# Minibinder mutations against LolA

An arginine on a β-strand of LolA meets the starting minibinder with both a salt bridge and a backbone hydrogen bond, a polar landmark beside a broad hydrophobic surface. The target is the outer membrane lipoprotein carrier protein LolA from Comamonadaceae, and the binder has 63 residues in three helices. All structures and binding effects here are computed, not measured.

Target sequence: MQWRDVCRTLLLLLAFSASSAWAFELPDLMGLLAKQKSGEARFTEQRFVRGLEGPLNASGTLSFTAPDKLSRRTLTPRPESMVVDGNNMVLSRGERTRTMTLDSVPELQGLVEAMRGTLSGDTAALTRYFKSVVGGSVDGWTLDLQPLDNRLAAQVRSVRMSGRGSEVLGLEMEFVGGDRSVMTIVPTRPAP

Starting binder: SSSESKVLAAIAAYPLFRKLEEVDFDSDDDESIIRAIRSFLRFMLAITSNPKVRKRILEILNS

Co-folded model of the target and the binder:
């Protein structure tokens, strides 16, 4: 091995080591997620309920459009949806529909205001409310969250998100009381 | 950052979706829908520091 080959090998090893020595951390992950501008996705979900043998399975679609549009449409086992469009919340189950408007429902006004305030990005730092642990790399990451706030911890035991690049591909939530949801997410439209 | 807020919003939205899927559509009971939204607002109160948003949520929950 010539001296130049040794030097090139050492430089490549140093570059590889430096890349792996910098742990993928929360600011890196938040930077990746900022690239996701809006989204539509298909989902599958397994819900493990205490006292039931085997999971409850569901599938459908999710969508989000900032600042004030959010939807979940369950397609299986039965058609159900919830759509918030900034002025209305529309619930559907089968062929039946229920609509609530901001004018008549203070709680819905609060939901929309909270959603807008949170989505505008000046309401929270994640680490104030959750102990966070980031794992993996750009090519496959995890975010593990445990509540720091006692009122939050009384409802949620843990959250795990997973993904690749700017795409969230998994969401797992464990609840106090033994319920657990494991959701797989498949984005269906590139971010604009 | 806006990304941190999006993560928090996603975490809060899932319990809301869950509760709304349990609503009895055969009744004319708006109370279960309103209770689900109030649970969401209590959750949001635990994860937001924006004073305008907090004040509005507290006004609604205390009414």
């Amino acid at each position: 091995m010539q001296w130049r080959d040794v030097c090139r090998t050492l430089l490549l090893l140093l570059a590889f080591s430096a890349s792996s020595a910098w742990a993928f951390e929360l600011p890196d992950l938040m930077g990746l997620l900022a690239k996701q501008k809006s989204g539509e996705a298909r989902f599958t979900e397994q819900r493990f309920v205490r006292g039931l043998e085997g999971p409850l399975n569901a599938s459908g679609t999710l969508s989000f459009t900032a600042p004030d549009k959010l939807s979940r449409r369950t397609l299986t086992p039965r058609p159900e949806s919830m759509v918030v469009d900034g002025n209305n919340m529309v619930l559907s189950r089968g062929e039946r529909t229920r609509t609530m408007t901001l004018d008549s429902v203070p709680e819905l006004q609060g939901l929309v205001e909270a959603m807008r305030g949170t989505l505008s990005g000046d309401t929270a730092a994640l680490t104030r409310y959750f102990k966070s642990v980031v794992g993996g790399s750009v090519d496959g990451w995890t975010l593990d969250l445990q509540p720091l706030d006692n009122r939050l911890a009384a409802q949620v035991r843990s959250v795990r998100m997973s993904g690749r690049g700017s795409e969230v591909l998994g969401l797992e939530m464990e609840f106090v009381g033994g319920d657990r949801s494991v959701m797989t997410i498949v984005p269906t439209r590139p971010a604009p | 950052s806006s990304s941190e807020s999006k993560v928090l919003a996603a975490i809060a939205a899932y319990p809301l979706f869950r509760k709304l899927e349990e609503v009895d559509f055969d009744s004319d009971d708006d109370e279960s829908i309103i209770r689900a939204i109030r649970s969401f607002l209590r959750f949001m109160l635990a994860i937001t520091s924006n004073p305008k948003v907090r004040k509005r949520i507290l006004e609604i929950l205390n009414s």

That arginine is LolA's R98, near the loop joining the binder's first two helices. Each trial mutates the incumbent, the best design so far, and is compared with it. Mutated positions always belong to the binder.

## Trial 1: S1N+I34K+L41Y

S1 grazes LolA's M30, G121 and A124, while in helix 2, I34 rests on target E107 and L41 on G110. Predicted affinity falls, and the starting design stays.

N1 remains marginal and K34 packs on E107 without a salt bridge. Y41 hydrogen-bonds to the backbone of LolA's E107 and L111, but binder I37 loses target M89 and binder M44 loses A114. The bulky ring may displace helix 2, though its effect is not isolated.

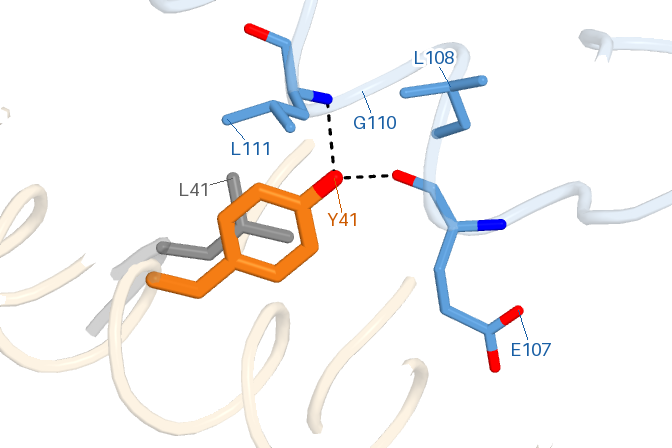
L41Y beside LolA's E107, G110 and L111, with the old side chain gray, the new one orange and target residues blue. Dashes in these pictures mark polar contacts in a single prediction; the text counts only contacts that most of the models share.

## Trial 2: S3G+A46T+V53T

S3, in helix 1, packs on LolA's M30 and L33 and hydrogen-bonds to the backbone of M30 and A34. A46, in helix 2, skims target Y129 and D149, and V53, in helix 3, lies against A114. The set is predicted to be beneficial and becomes the incumbent.

G3 and T53 make only faint contact, but T46 packs on LolA's R151 and L152, and binder V7 gains target M30 and L143. Threonine's extra bulk and closer seating of helix 1 could both contribute.

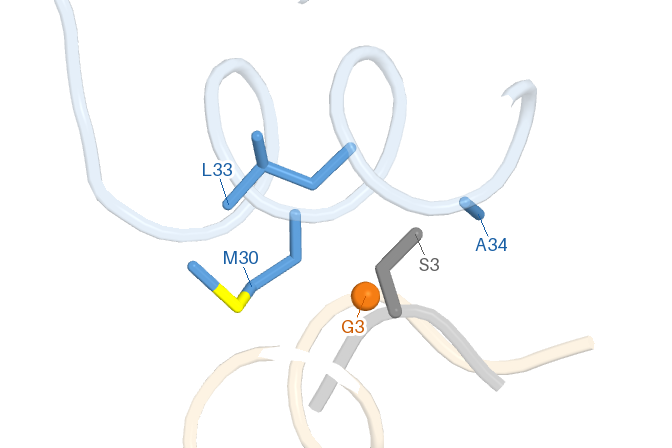
S3G near LolA's M30, L33 and A34.

## Trial 3: I33W+I47Q

Both isoleucines are in helix 2, I33 against LolA's L91, R98 and M100, and I47 against L152. Predicted affinity falls steeply, and the pair is dropped.

The variant cannot be placed reliably on the target, so its contacts are unknown. Tryptophan may be too large for its niche, or glutamine too polar beside a leucine.

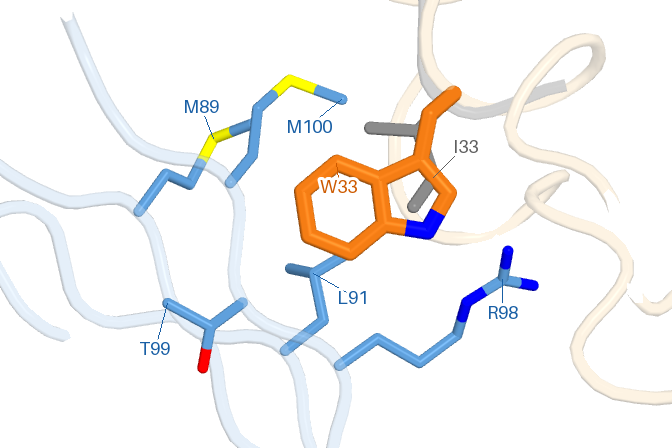
I33W among LolA's M89, L91, R98 and M100.

## Trial 4: E21N+S27Q

E21, at the end of helix 1, forms a salt bridge with LolA's R47 and a backbone hydrogen bond with R93, and lies near the like-charged E80. In the following loop, S27 makes a backbone bond to target R98. The changes are predicted to be strongly deleterious and are discarded.

N21 only brushes R93 and Q27 has no stable contact. Losing these backbone bonds together may unfasten the loop, while helix 1 also loses packing on LolA's L70 and M173.

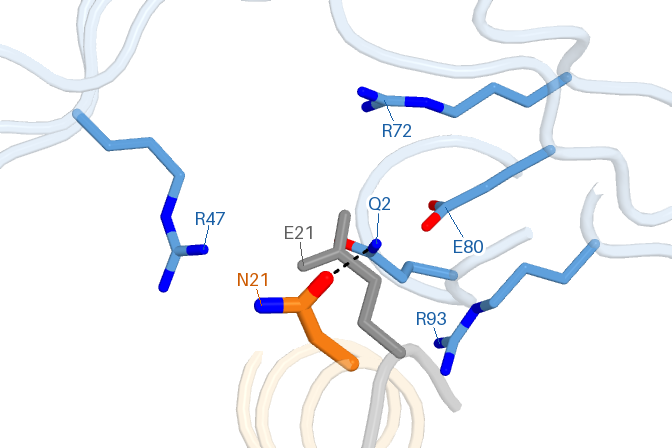
E21N with LolA's R47, R72, E80 and R93.

## Trial 5: S1Q+Y14P

S1 has no persistent contact, whereas Y14, in helix 1, lies on LolA's strand residues M173, F175 and S181. A large fall in predicted affinity leaves the incumbent in place.

Q1 hardly reaches the target. P14 touches LolA's L171 and M173 but not F175 or S181. Proline is the likelier culprit, since it removes a broad aromatic surface and interrupts helical hydrogen bonding.

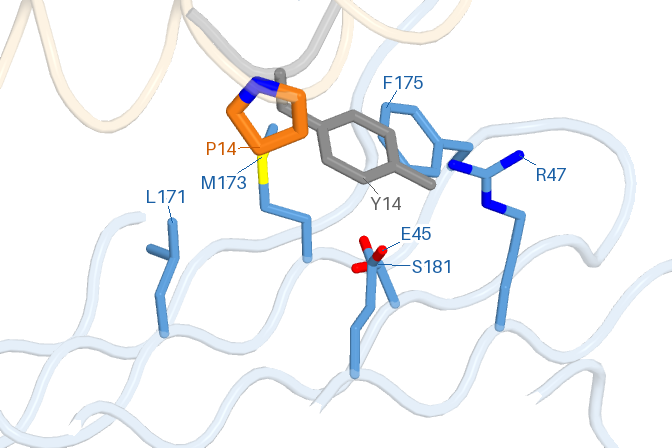
Y14P against LolA's L171, M173, F175 and S181.

## Trial 6: E4P+S27D

E4, early in helix 1, packs on LolA's M30, A125 and L126, and S27 has its backbone bond to R98. This pair is predicted to be harmful and is not kept.

D27 retains that bond, although binder D24 loses its own to R98. P4 keeps target M30 and L126 but trades A125 for D122 and T123. A shifted helix start or a disturbed loop could be responsible.

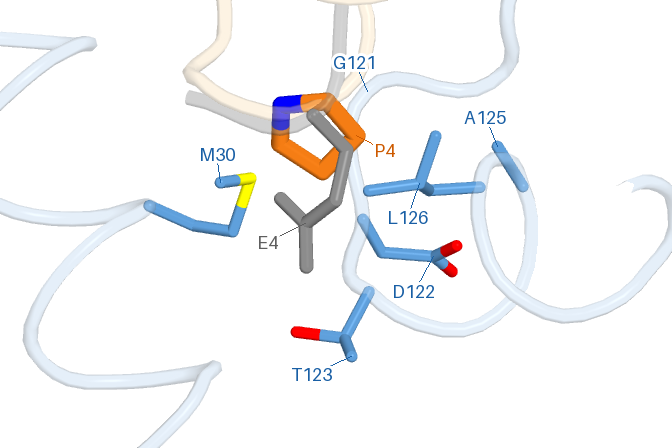
E4P near LolA's M30, D122, T123, A125 and L126.

## Trial 7: A10I+F25L

A10, in helix 1, makes no lasting contact. The loop residue F25 spreads over LolA's L91 to R93 and R96 to R98, with a backbone bond to R96. Predicted affinity rises, and both mutations carry forward.

I10 reaches target M161 and L171, and binder Y14 regains a hydrogen bond to E45. L25 covers less, keeping L91, S92 and R93. Filling hydrophobic space at position 10 plausibly outweighs the smaller loop footprint, but neither change is tested alone.

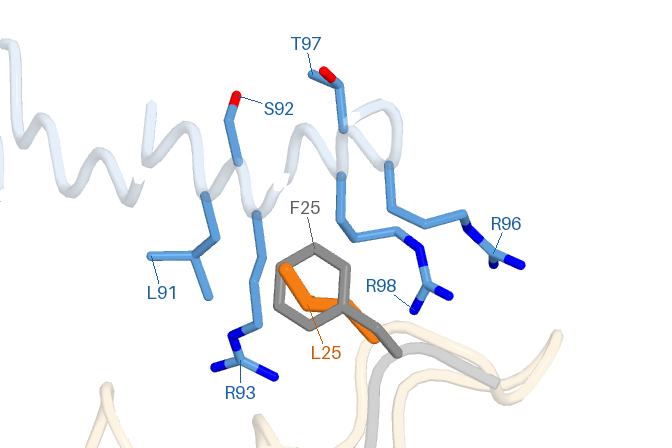
F25L beside LolA's L91, S92, R93, R96 and R98.

## Trial 8: D30F+I47V

D30, in the same loop, forms a salt bridge with LolA's R98 and packs on M100, while I47 contacts L152. The combination is predicted to be neutral, so the incumbent stands.

F30 keeps M100 without the salt bridge. V47 moves to target T123 and Y129 and makes a backbone bond with A124. Either the bridge is dispensable or the new contacts offset its loss.

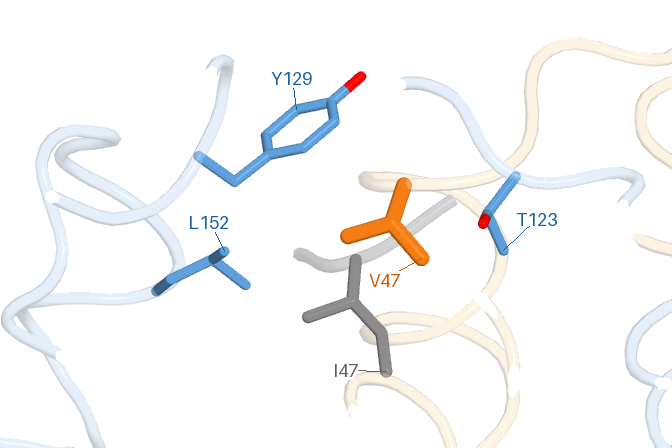
I47V with LolA's T123, Y129 and L152.

## Trial 9: I37P+T46V

In helix 2, I37 packs on LolA's M89, E107 and L111, and T46 on R151 and L152. Predicted affinity drops sharply, and neither mutation survives.

No dependable bound arrangement emerges. Valine is close to threonine in shape, so suspicion falls mainly on proline, which could kink the helix while removing a well-packed side chain.

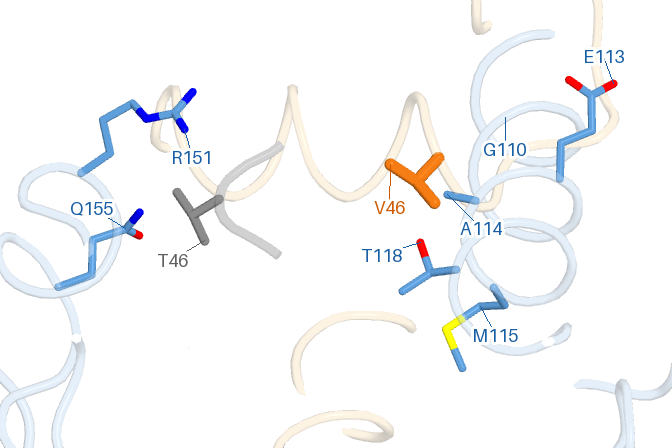
T46V, laid onto the earlier design's pose, near LolA's A114, T118, R151 and Q155.

## Trial 10: E4R+L20I+L45A

E4 packs on LolA's M30 and L126 and hydrogen-bonds to the L126 backbone. L20, in helix 1, covers target M82, M89 and L91, while L45, in helix 2, just reaches R151. The set is predicted to be deleterious and is rejected.

R4 bonds to the backbone of target T123 instead, I20 loses M89, and A45 has no regular contact. Binder L16 also slips off LolA's L111. Poorer hydrophobic fit is one possible explanation among these simultaneous changes.

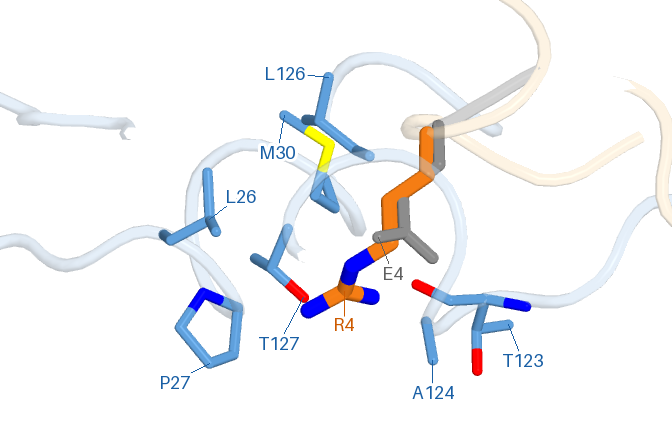
E4R beside LolA's M30, T123 and L126.

## Trial 11: S1Y+D26F

S1 lightly contacts LolA's M30 and A124, and the loop residue D26 grazes R96. Predicted affinity is about unchanged, and the pair is not adopted.

Y1 packs on target A66, P67 and L119, and F26 on R96, but binder E4 and S5 lose hydrogen bonds to LolA's backbone. Aromatic contact at these edges seems to bring no net gain.

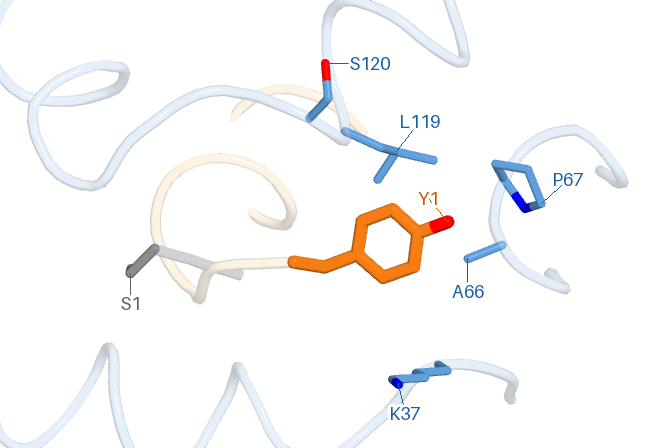
S1Y, with the old binder laid onto the new pose, near LolA's A66, P67 and L119.

## Trial 12: P15M+E21S

P15, within helix 1, has no consistent contact. E21 now pairs with LolA's R72, packs on M82, sits near E80 and keeps its backbone bond to R93. The pair is predicted to be helpful and gives a new incumbent.

M15 packs on target V156 and F175, and replacing proline probably steadies the helix. S21 gives up the salt bridge but avoids the like charge of E80. Unlike N21 in trial 4, it preserves the R93 bond, which suggests that backbone placement matters more than charge here.

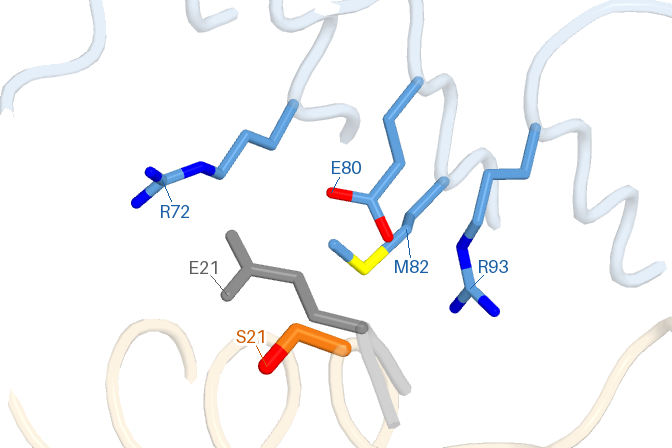
E21S with LolA's R72, E80, M82 and R93.

## Trial 13: K19Y+D29N

K19, in helix 1, skims LolA's Q155, and the loop residue D29 makes a backbone bond to R98. Predicted affinity holds level, so the incumbent remains.

N29 keeps its bond. Y19 hydrogen-bonds to Q155 while binder F43 loses contact with that residue, perhaps an even trade.

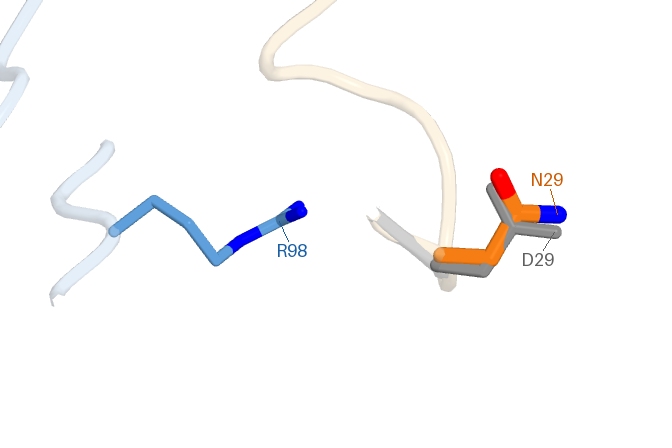
D29N next to LolA's R98.

## Trial 14: D29N+I60V

D29 bonds to LolA's R98 through the backbone, and I60, in helix 3, packs on P106 and E107. The changes are predicted to be harmless, but are not retained.

N29 and V60 keep the same partners. Binder N50 gains target D122 and binder T53 loses A114. The smaller valine apparently covers this patch adequately.

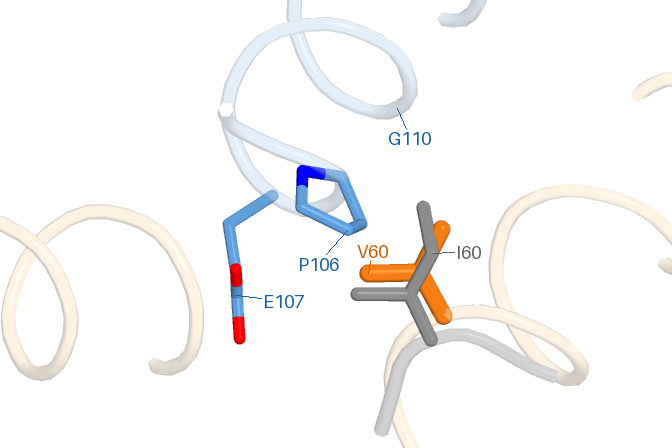
I60V against LolA's P106, E107 and G110.

## Trial 15: S5G+S27E

S5, in helix 1, hydrogen-bonds to the backbone of LolA's G121, and S27 has its backbone link to R98. Predicted affinity stays much the same, as does the incumbent.

E27 holds the link. G5 loses its bond, but binder S2 takes over at G121 and binder A12 gains target M115, which may compensate.

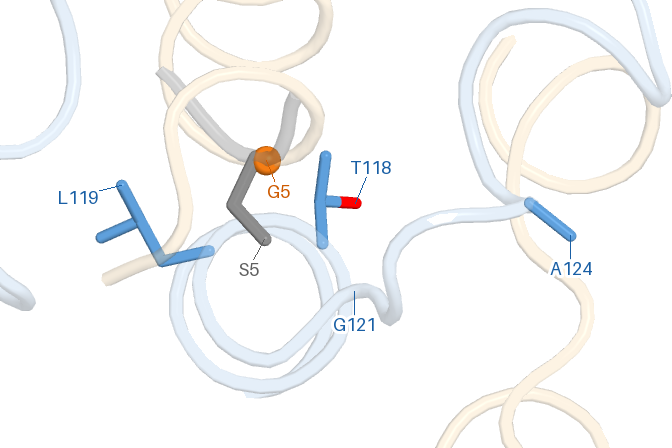
S5G near LolA's T118, L119, G121 and A124.

## Trial 16: S5G+D29N

The starting contacts are S5's bond to LolA's G121 and D29's to R98. This pairing is predicted to be neutral and is set aside.

Binder S2 again substitutes at G121, and N29 still bonds to R98. As in trial 15, binder E4 loses its bond to target L126 without net cost, suggesting that these polar contacts can rearrange.

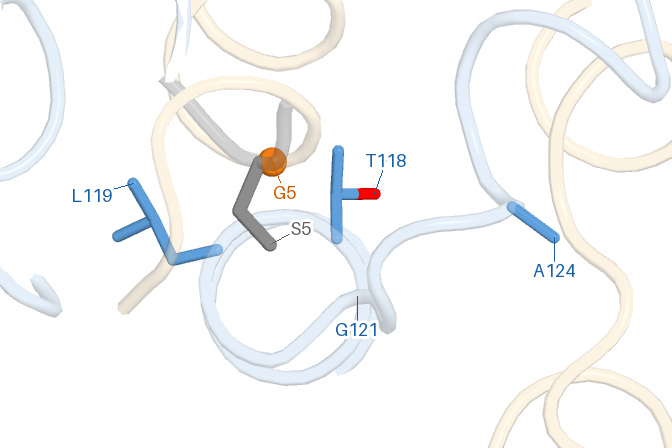
S5G beside LolA's T118, L119 and G121.

## Trial 17: S27E+D29N

Both loop residues make backbone bonds to LolA's R98. There is no clear change in predicted affinity, and the incumbent is kept.

E27 maintains its bond, while N29 only brushes the arginine. The loop apparently does not need every link to R98.

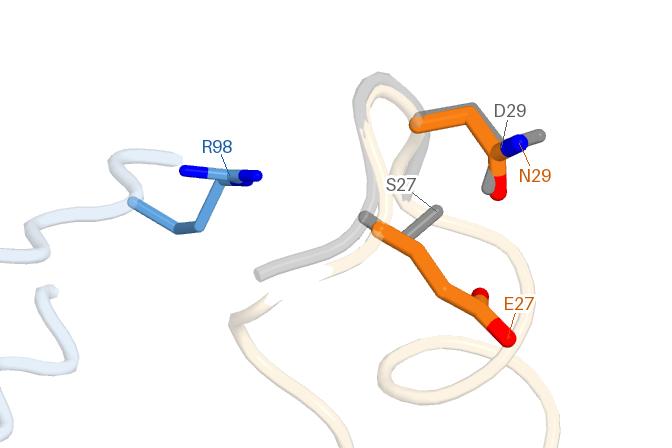
S27E+D29N next to LolA's R98.

## Final design

The best design comes from trial 12 and carries S3G+A10I+P15M+E21S+F25L+A46T+V53T. Its predicted affinity is far above the start's, and its interface is modelled with confidence.

Final binder: SSGESKVLAIIAAYMLFRKLSEVDLDSDDDESIIRAIRSFLRFMLTITSNPKTRKRILEILNS

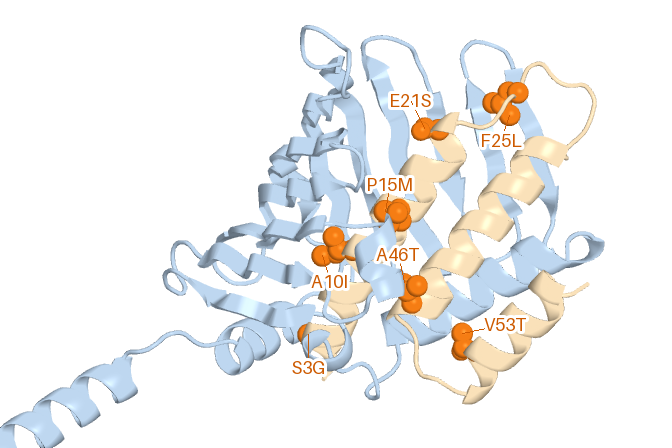
The final complex, with LolA pale blue, the binder pale orange and side chains that differ from the start as orange spheres.

## What LolA wants from a binder

The predictions favor an unbroken helix 1 with a hydrophobic face. Binder V7, L8, I10 and I11 cover LolA's L126, F130, V159 and M161. The aromatic Y14 lies on target M173 and F175 and bonds to E45 and S181, with binder M15 alongside. Binder F17 and L20 extend the packing to target L70, M82 and L91.

In helix 2, the favored designs keep aliphatic residues at 33, 37 and 47, facing LolA's L91, L111 and L152 respectively, and threonine at 46. Between the helices, they preserve backbone bonds from positions 21 and 27 to target R93 and R98. The charges at binder 21, 29 and 30 appear negotiable.

The predictions disfavor sets that put proline at 4, 14 or 37, bulky aromatics at 33 or 41, or glutamine at 27 or 47. Because mutations always come in groups, these single-position preferences remain inferences.